# Editing a minibinder against an archaeal tyrosine recombinase

The target is an archaeal tyrosine-type recombinase/integrase, possibly a single domain of it. The site is a mostly helical surface with adjoining loops, where a hydrophobic patch lies beside polar and charged side chains.

Target sequence: MKLFFSDVLKDPFDLKKIPLKKKEKNLPRVMSKEKIKLILNLCFNLKHRLVVKLLYSSGLRLQELVDLKREDIDFDRSLINVRKGKGKKDRVTLFSDSLKNDLLKYYSTNEFKTKYLFEGRKGKYSKKSVQEILKKLGKNIGIKVTPHMIRHSFATHLLEAGTDIRYIQKLLGHSD

Starting binder, 70 residues: MSLKEMLAAFKASQAQDRKNAREAVKEVARMKGLSPKEARALVKSKMAEAKRYQDGDLKAFKKYLRRLAQ

Predicted structure:
């Protein structure tokens, strides 16, 4: 919040910038907001765009994404009930108006055979299918993209925007 | 969910596609060093890959609404 870099970076002699360069060189797993935006802007397949938005703006884990059921989405409160199963605690996360519009269009244009939001040939979407979608989208911009990278980038971007880390942990379901 | 809300969401999603395409042309040209013509061609190709779902969306939407009304 209040860190004023001008005084630190203006030190009369030389080496005060080196730590900042080292940190910049060691950010290999966080995608920039610009790259996330470009992936989304190039993604015209509605189902694939929903996958990216749920990982990024709602912070779902890969397993949670493939297990997500349509009944878990509360459009009136713009909430997603993320079900853990087997002794783990459920959590609630949020979604944006743009995600809401895409979800409503998807509900009205897709013929569902199961209760799952994303369906493959044998029922719910496989984790592999999601990974392949992201790999293809990443090729469009010359980078390797994984579900973990997108989710991690969301968490990092929230932290950089000044969001309370306890709220971020609650939203993402981190116990620490 | 009312019919009015569903129609508004459908139209908003389509409008977002057009906005996304315009932004993507600018971003791709800058990021990849492409001419405006090359950037538009790339974005157009990505839209075409998705078009089979988009061409049928209105029919699917109408079918969904008829089922909802019964």
């Amino acid at each position: 919040m209040k860190l004023f870099f001008s005084d630190v970076l203006k030190d009369p002699f030389d080496l005060k910038k080196i730590p900042l360069k080292k940190k910049e060189k060691n950010l290999p797993r966080v995608m920039s907001k610009e790259k996330i935006k470009l992936i989304l802007n190039l993604c015209f397949n509605l189902k694939h765009r929903l996958v990216v938005k749920l990982l990024y703006s709602s912070g779902l884990r890969l397993q949670e994404l493939v297990d997500l059921k349509r009944e878990d989405i509360d459009f009136d409160r713009s909430l997603i009930n993320v079900r853990k199963g087997k002794g783990k605690k459920d959590r609630v996360t949020l979604f944006s108006d743009s995600l809401k519009n895409d979800l409503l269009k998807y509900y009205s244009t897709n013929e569902f055979k199961t209760k799952y939001l994303f369906e493959g040939r044998k029922g719910k979407y496989s984790k592999k299918s999601v990974q392949e979608i992201l790999k293809k989208l990443g090729k469009n911009i010359g980078i390797k993209v994984t579900p973990h990278m997108i989710r991690h980038s969301f968490a990092t971007h929230l932290l950089e925007a000044g969001t309370d880390i306890r709220y971020i942990q609650k939203l993402l379901g981190h116990s620490d | 969910m009312s019919l009015k809300e569903m129609l508004a969401a459908f139209k908003a999603s389509q409008a977002q596609d057009r906005k996304n395409a315009r932004e993507a042309v600018k971003e791709v040209a800058r990021m990849k060093g492409l001419s405006p013509k090359e950037a538009r061609a790339l974005v157009k190709s990505k839209m075409a890959e998705a078009k089979r779902y988009q061409d049928g969306d209105l029919k699917a939407f109408k079918k969904y609404l008829r089922r909802l009304a019964q």

Nothing here is measured: the structures are predicted, and every outcome is computed from them.

The binder brings two helices to the site. The first runs from target Lys105 and Arg49 past Phe44 to Leu38 and Leu42. The second also covers target Phe44, then reaches Ser108, Thr109 and Glu111. Each variant edits the best binder so far, the incumbent, and is compared with it.

## 1. Lys63→Phe

With Lys63→Phe, the binder is predicted to bind far worse. Lys63, on the second helix, forms a salt bridge with target Glu111, whereas phenylalanine finds no lasting partner. Losing that charge pair is the likely cost.

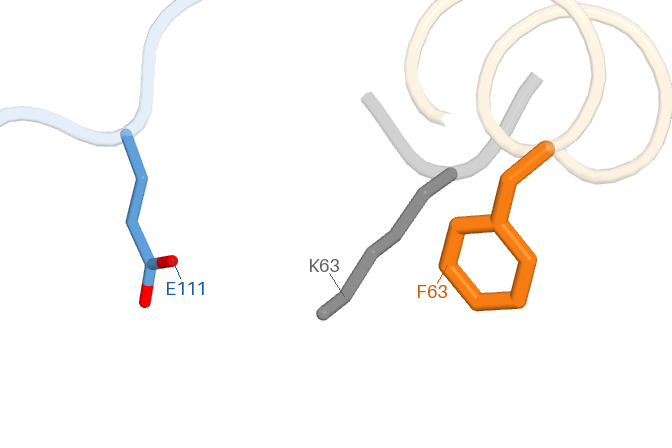
Lys63→Phe beside target Glu111, with the old side chain gray, the new one orange and target residues blue. Here and below, any dashes link polar atoms that lie close in one sampled model; the text goes by what most predictions agree on, which may be fewer bonds.

## 2. Ala24→Arg and Glu49→Lys

Ala24→Arg and Glu49→Lys together are expected to hurt. Ala24, on the first helix, sits against target Asn41 and Leu42. Arginine gains a salt bridge to target Glu34 but leaves Leu42 and approaches the like charge of Lys37, and the binder shifts. Binder position 49 makes no steady contact either way, so bulk and repulsion at 24 are plausible causes, though not isolated.

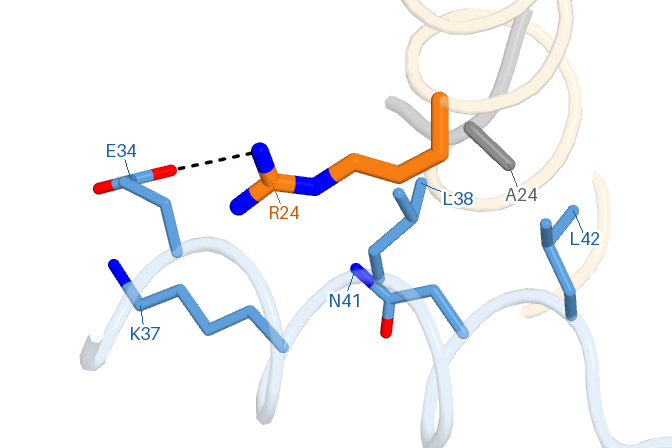
Ala24→Arg among target Glu34, Lys37, Leu38, Asn41 and Leu42.

## 3. Ala50→Gly and Phe61→Glu

After Ala50→Gly and Phe61→Glu, the modelled interface deteriorates sharply. Ala50 rests on target Phe44, which glycine only grazes. Phe61 lies against target Ser108, while glutamate holds on to nothing. Both edits remove packing from the second helix, and glycine may also loosen it.

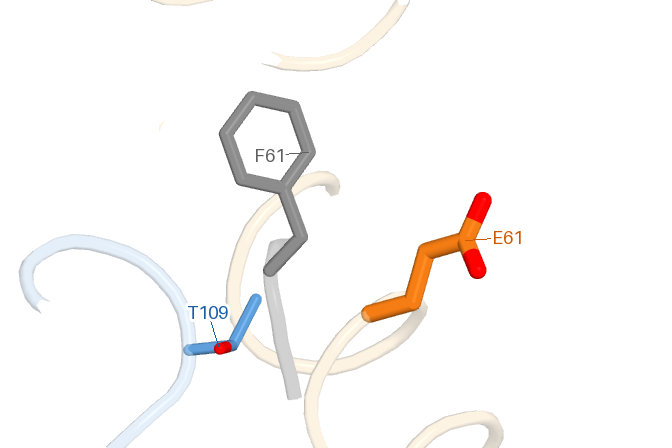
Phe61→Glu near target Thr109, with the old binder laid onto the new pose.

## 4. Phe10→Met

Phe10→Met is expected to hurt badly. The ring, on the first helix, lies across target Lys105 and Thr109; with methionine, the binder cannot be placed reliably. This surface probably prefers a flat, rigid ring to a flexible chain.

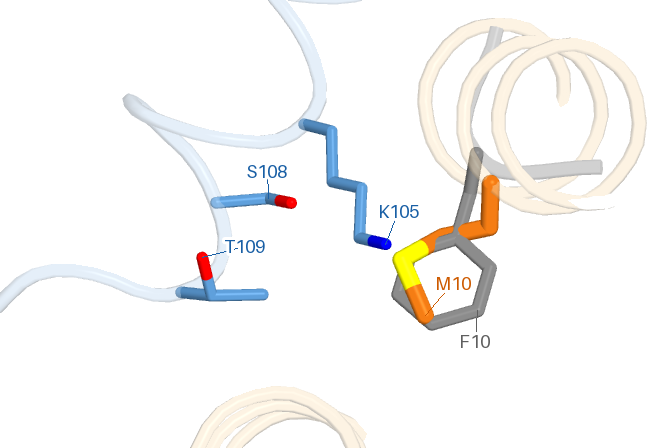
Phe10→Met with target Lys105, Ser108 and Thr109.

## 5. Ala12→Gln and Gln14→Glu

The variant carrying Ala12→Gln and Gln14→Glu is predicted to bind worse. Position 12 trades packing against target Asn101 for a hydrogen bond, and position 14 turns a glancing contact with target Lys105 into a salt bridge. However, binder Met6, Phe10 and Asp17 lose their contacts with target Leu104, Thr109 and Phe44, respectively. The polar gains may not repay that lost packing.

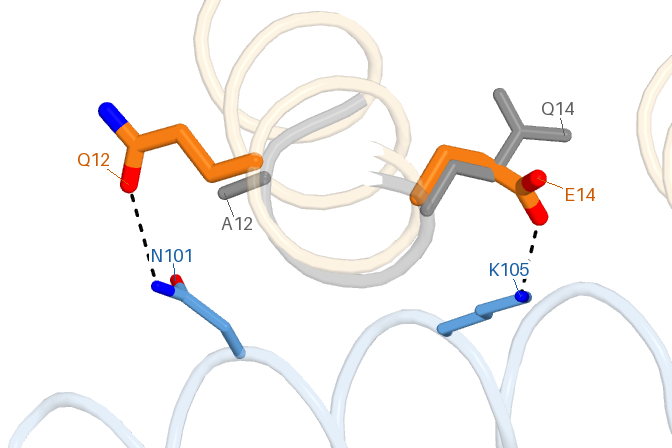
Ala12→Gln and Gln14→Glu with target Asn101 and Lys105.

## 6. Ala24→Leu and Ala50→Tyr

Combining Ala24→Leu with Ala50→Tyr makes the modelled interface deteriorate greatly. Ala24 meets target Asn41 and Leu42, and Ala50 meets target Phe44. With both enlarged, no dependable binding mode emerges. Crowding is possible, but there are no trustworthy contacts to show it.

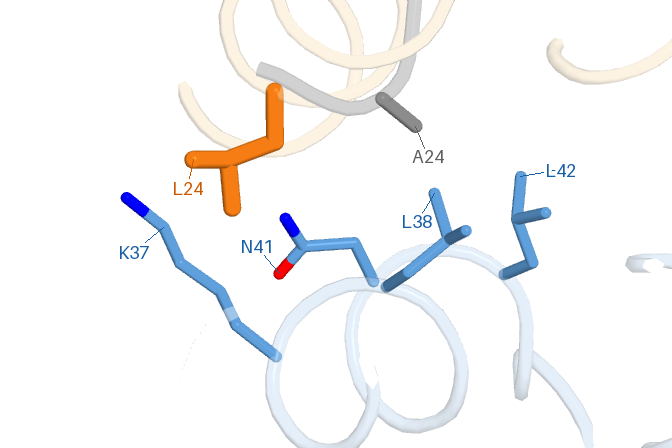
Ala24→Leu among target Lys37, Leu38, Asn41 and Leu42.

## 7. Ser13→Gln and Val43→Ile

Ser13→Gln plus Val43→Ile gives far worse predicted binding. In the incumbent, Ser13 hydrogen-bonds to target Asp102 and touches Lys105, while binder Val43 leans on target Phe44. Both edits add bulk, but the variant's placement is too uncertain to say which matters.

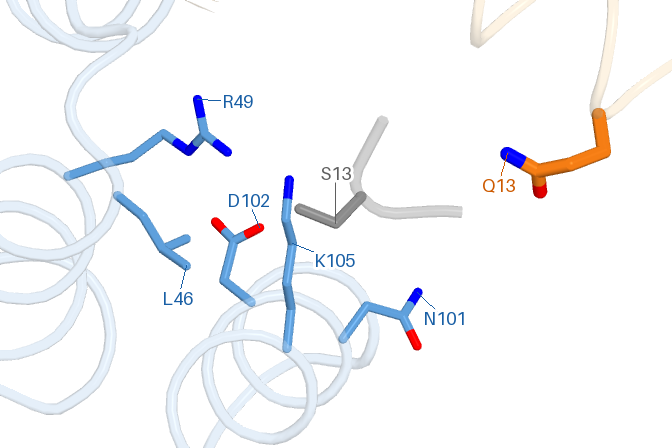
Ser13→Gln, laid onto the incumbent's pose, near target Arg49, Asn101, Asp102 and Lys105.

## 8. Ala12→Gly and Ala50→Pro

Ala12→Gly with Ala50→Pro is expected to hurt severely. The alanines contact target Asn101 and Phe44, respectively, and the variant has no convincing pose. Glycine and proline both tend to destabilize helices, so the damage may be to the binder's own fold.

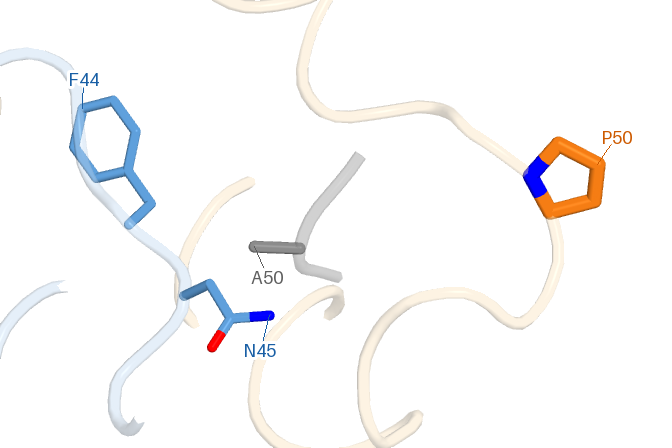
Ala50→Pro, laid onto the incumbent's pose, beside target Phe44 and Asn45.

## 9. Phe10→Tyr and Ala50→Ile

With Phe10→Tyr and Ala50→Ile, the modelled interface improves, and this variant becomes the incumbent. Tyr10 keeps a ring on target Lys105, though not on Thr109, and Ile50 offers target Phe44 a larger hydrophobic surface.

The binder also shifts. Its Ser13 gains a hydrogen bond and its Asp17 a salt bridge, both to target Lys105, and its Tyr53 reaches target Phe44. Near its N-terminus, some contacts with target Asn101 and Leu104 disappear. The new seating may explain the gain, but neither edit can be credited alone.

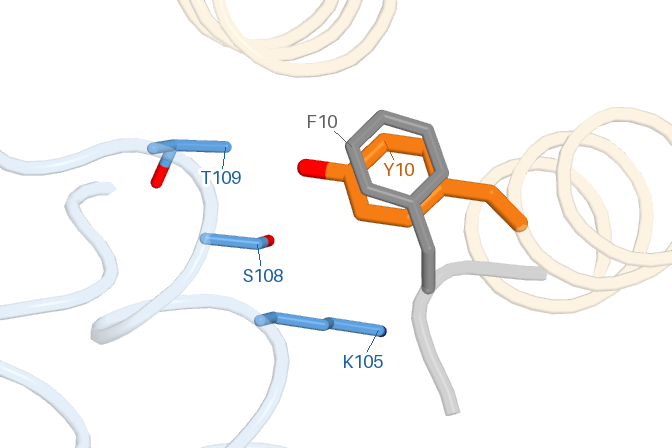
Phe10→Tyr with target Lys105, Ser108 and Thr109.

## 10. Asp17→Tyr and Glu49→Trp

Given Asp17→Tyr and Glu49→Trp, the binder is predicted to bind much worse. Asp17, on the first helix, bridges target Arg49 and Lys105, and binder Glu49 now touches target Phe44. The variant cannot be docked with confidence. Removing the acid between two bases is a likely cause, although tryptophan's bulk could contribute.

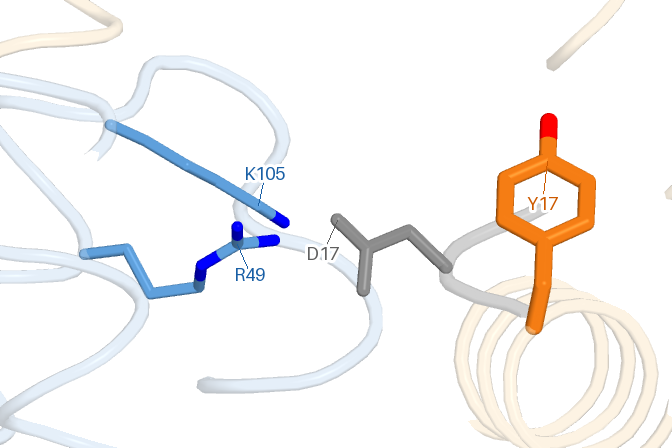
Asp17→Tyr, laid onto the incumbent's pose, with target Arg49 and Lys105.

## 11. Asp17→Glu and Lys32→Pro

Asp17→Glu and Lys32→Pro leave predicted binding about the same, and neither is kept. Glutamate preserves the salt bridges to target Arg49 and Lys105, though it comes near the like charge of target Asp102. Binder Lys32 only brushes target Asn140, so proline has little contact to lose. Charge seems to matter more than length at 17.

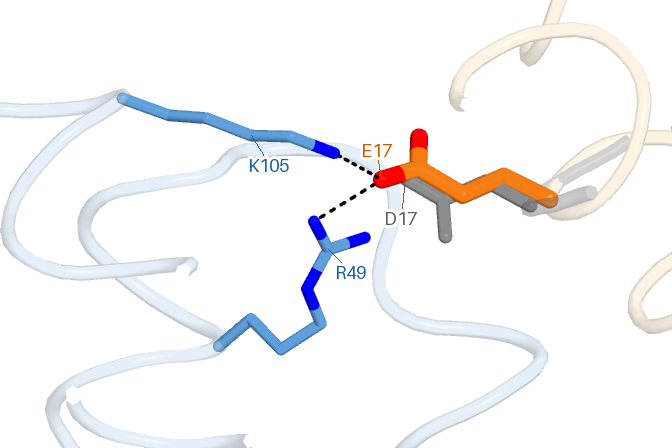
Asp17→Glu with target Arg49 and Lys105.

## 12. Ala60→Phe

Ala60→Phe is expected to help, and it is carried forward. From the second helix, alanine reaches only target Thr109, while the ring extends to Glu111 as well. Binder Tyr10 regains target Thr109, and binder Lys46 regains target Phe44. The ring probably fills unused space at this edge of the interface.

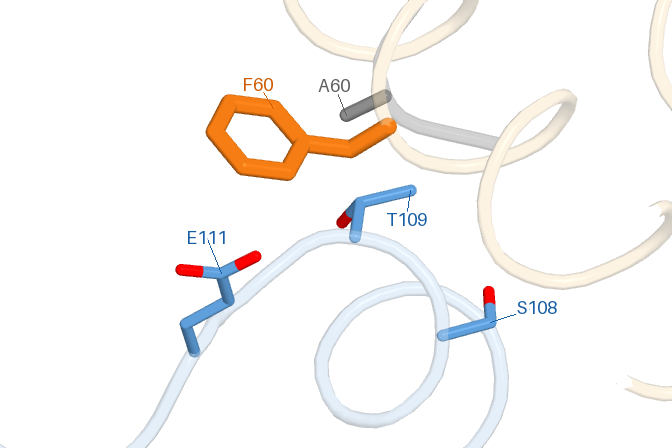
Ala60→Phe with target Ser108, Thr109 and Glu111.

## 13. Ile50→His and Phe61→His

The pair Ile50→His and Phe61→His improves the modelled interface, giving a new incumbent. His50 stays against target Phe44. His61 keeps the old ring's packing with target Ser108 and adds a hydrogen bond to it. A polar ring plausibly suits that serine, but the two edits' shares are unresolved.

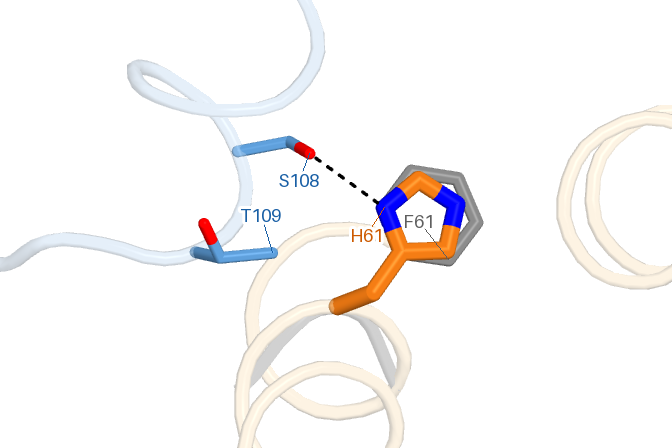
Phe61→His near target Ser108 and Thr109, with the old binder laid onto the new pose.

## 14. Asn20→Thr and His61→Tyr

Asn20→Thr alongside His61→Tyr is predicted to worsen binding. Position 20 touches target Asn41 as before. Tyr61 still lies against target Ser108 but lacks the hydrogen bond, and binder Asp57 loses target Thr109. This supports a role for the histidine's bond without isolating it.

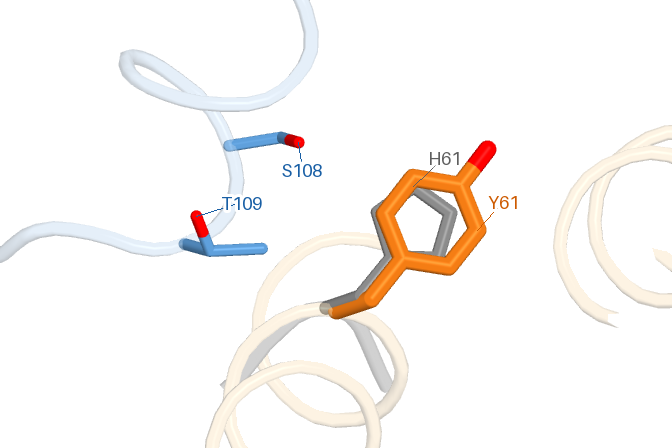
His61→Tyr with target Ser108 and Thr109.

## 15. Tyr10→Phe and Ala24→Asp

Under Tyr10→Phe and Ala24→Asp, the modelled interface deteriorates steeply. Phe10 keeps target Thr109 but loses Lys105, and Asp24 keeps target Asn41 but loses Leu42. The binder shifts, gaining some contacts but breaking the bridge from its Asp17 to target Arg49. Since the starting design accommodates Phe10, a charge beside the hydrophobic patch is the stronger suspect.

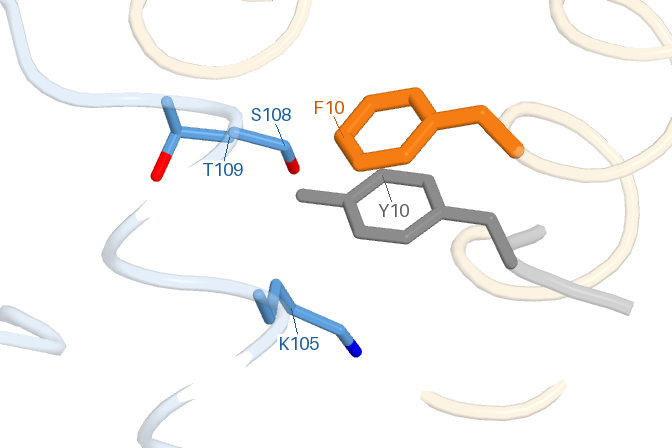
Tyr10→Phe with target Lys105, Ser108 and Thr109.

## 16. Asp17→Leu and Arg67→Leu

Asp17→Leu and Arg67→Leu are expected to hurt a great deal. Leu17 merely skims target Arg49 and Lys105, where aspartate pairs with both. Position 67 gives up only a marginal contact with target Glu111, so the lost salt bridges probably dominate.

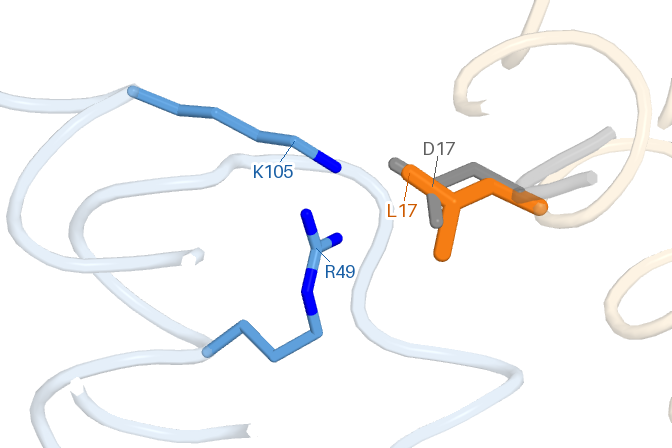
Asp17→Leu with target Arg49 and Lys105.

## What this target wants

The best design is variant 13, which carries Phe10→Tyr, Ala50→His, Ala60→Phe and Phe61→His relative to the start. It is predicted to bind far better than the starting binder, with a confidently modelled interface.

Final sequence: MSLKEMLAAYKASQAQDRKNAREAVKEVARMKGLSPKEARALVKSKMAEHKRYQDGDLKFHKKYLRRLAQ

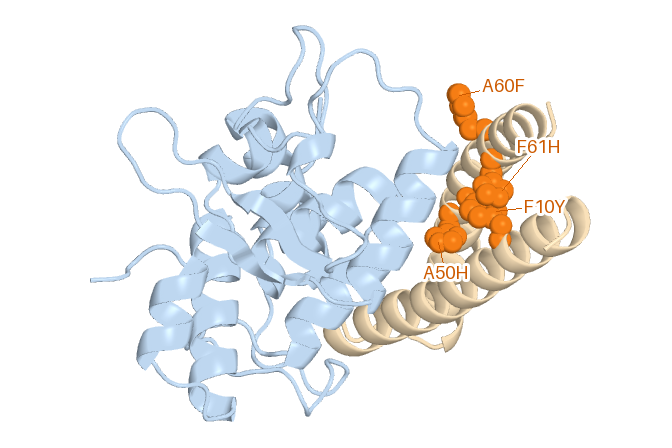
The final complex, with the target pale blue, the binder pale orange and side chains that differ from the start as orange spheres.

On the first helix, the predictions favor an aromatic ring at 10 against target Lys105 and Thr109, an acid at 17 between target Arg49 and Lys105, and alanine at 24 against target Asn41 and Leu42. Binder Val28 and Met31 cover the neighbouring hydrophobic surface.

Target Phe44 is surrounded by binder positions 21, 46, 49, 50 and 53, with isoleucine or histidine at 50 in the improved variants. Further along the second helix, the predictions favor phenylalanine at 60 over target Thr109, histidine at 61 hydrogen-bonded to target Ser108, and lysine at 63 paired with target Glu111.

They disfavor removing the charge at 17 or 63, losing the ring at 10, adding bulk or charge at 24, and putting glycine or proline at 50. Much of this rests on paired edits; the cleanest evidence is for the rings at 10 and 60 and the lysine at 63.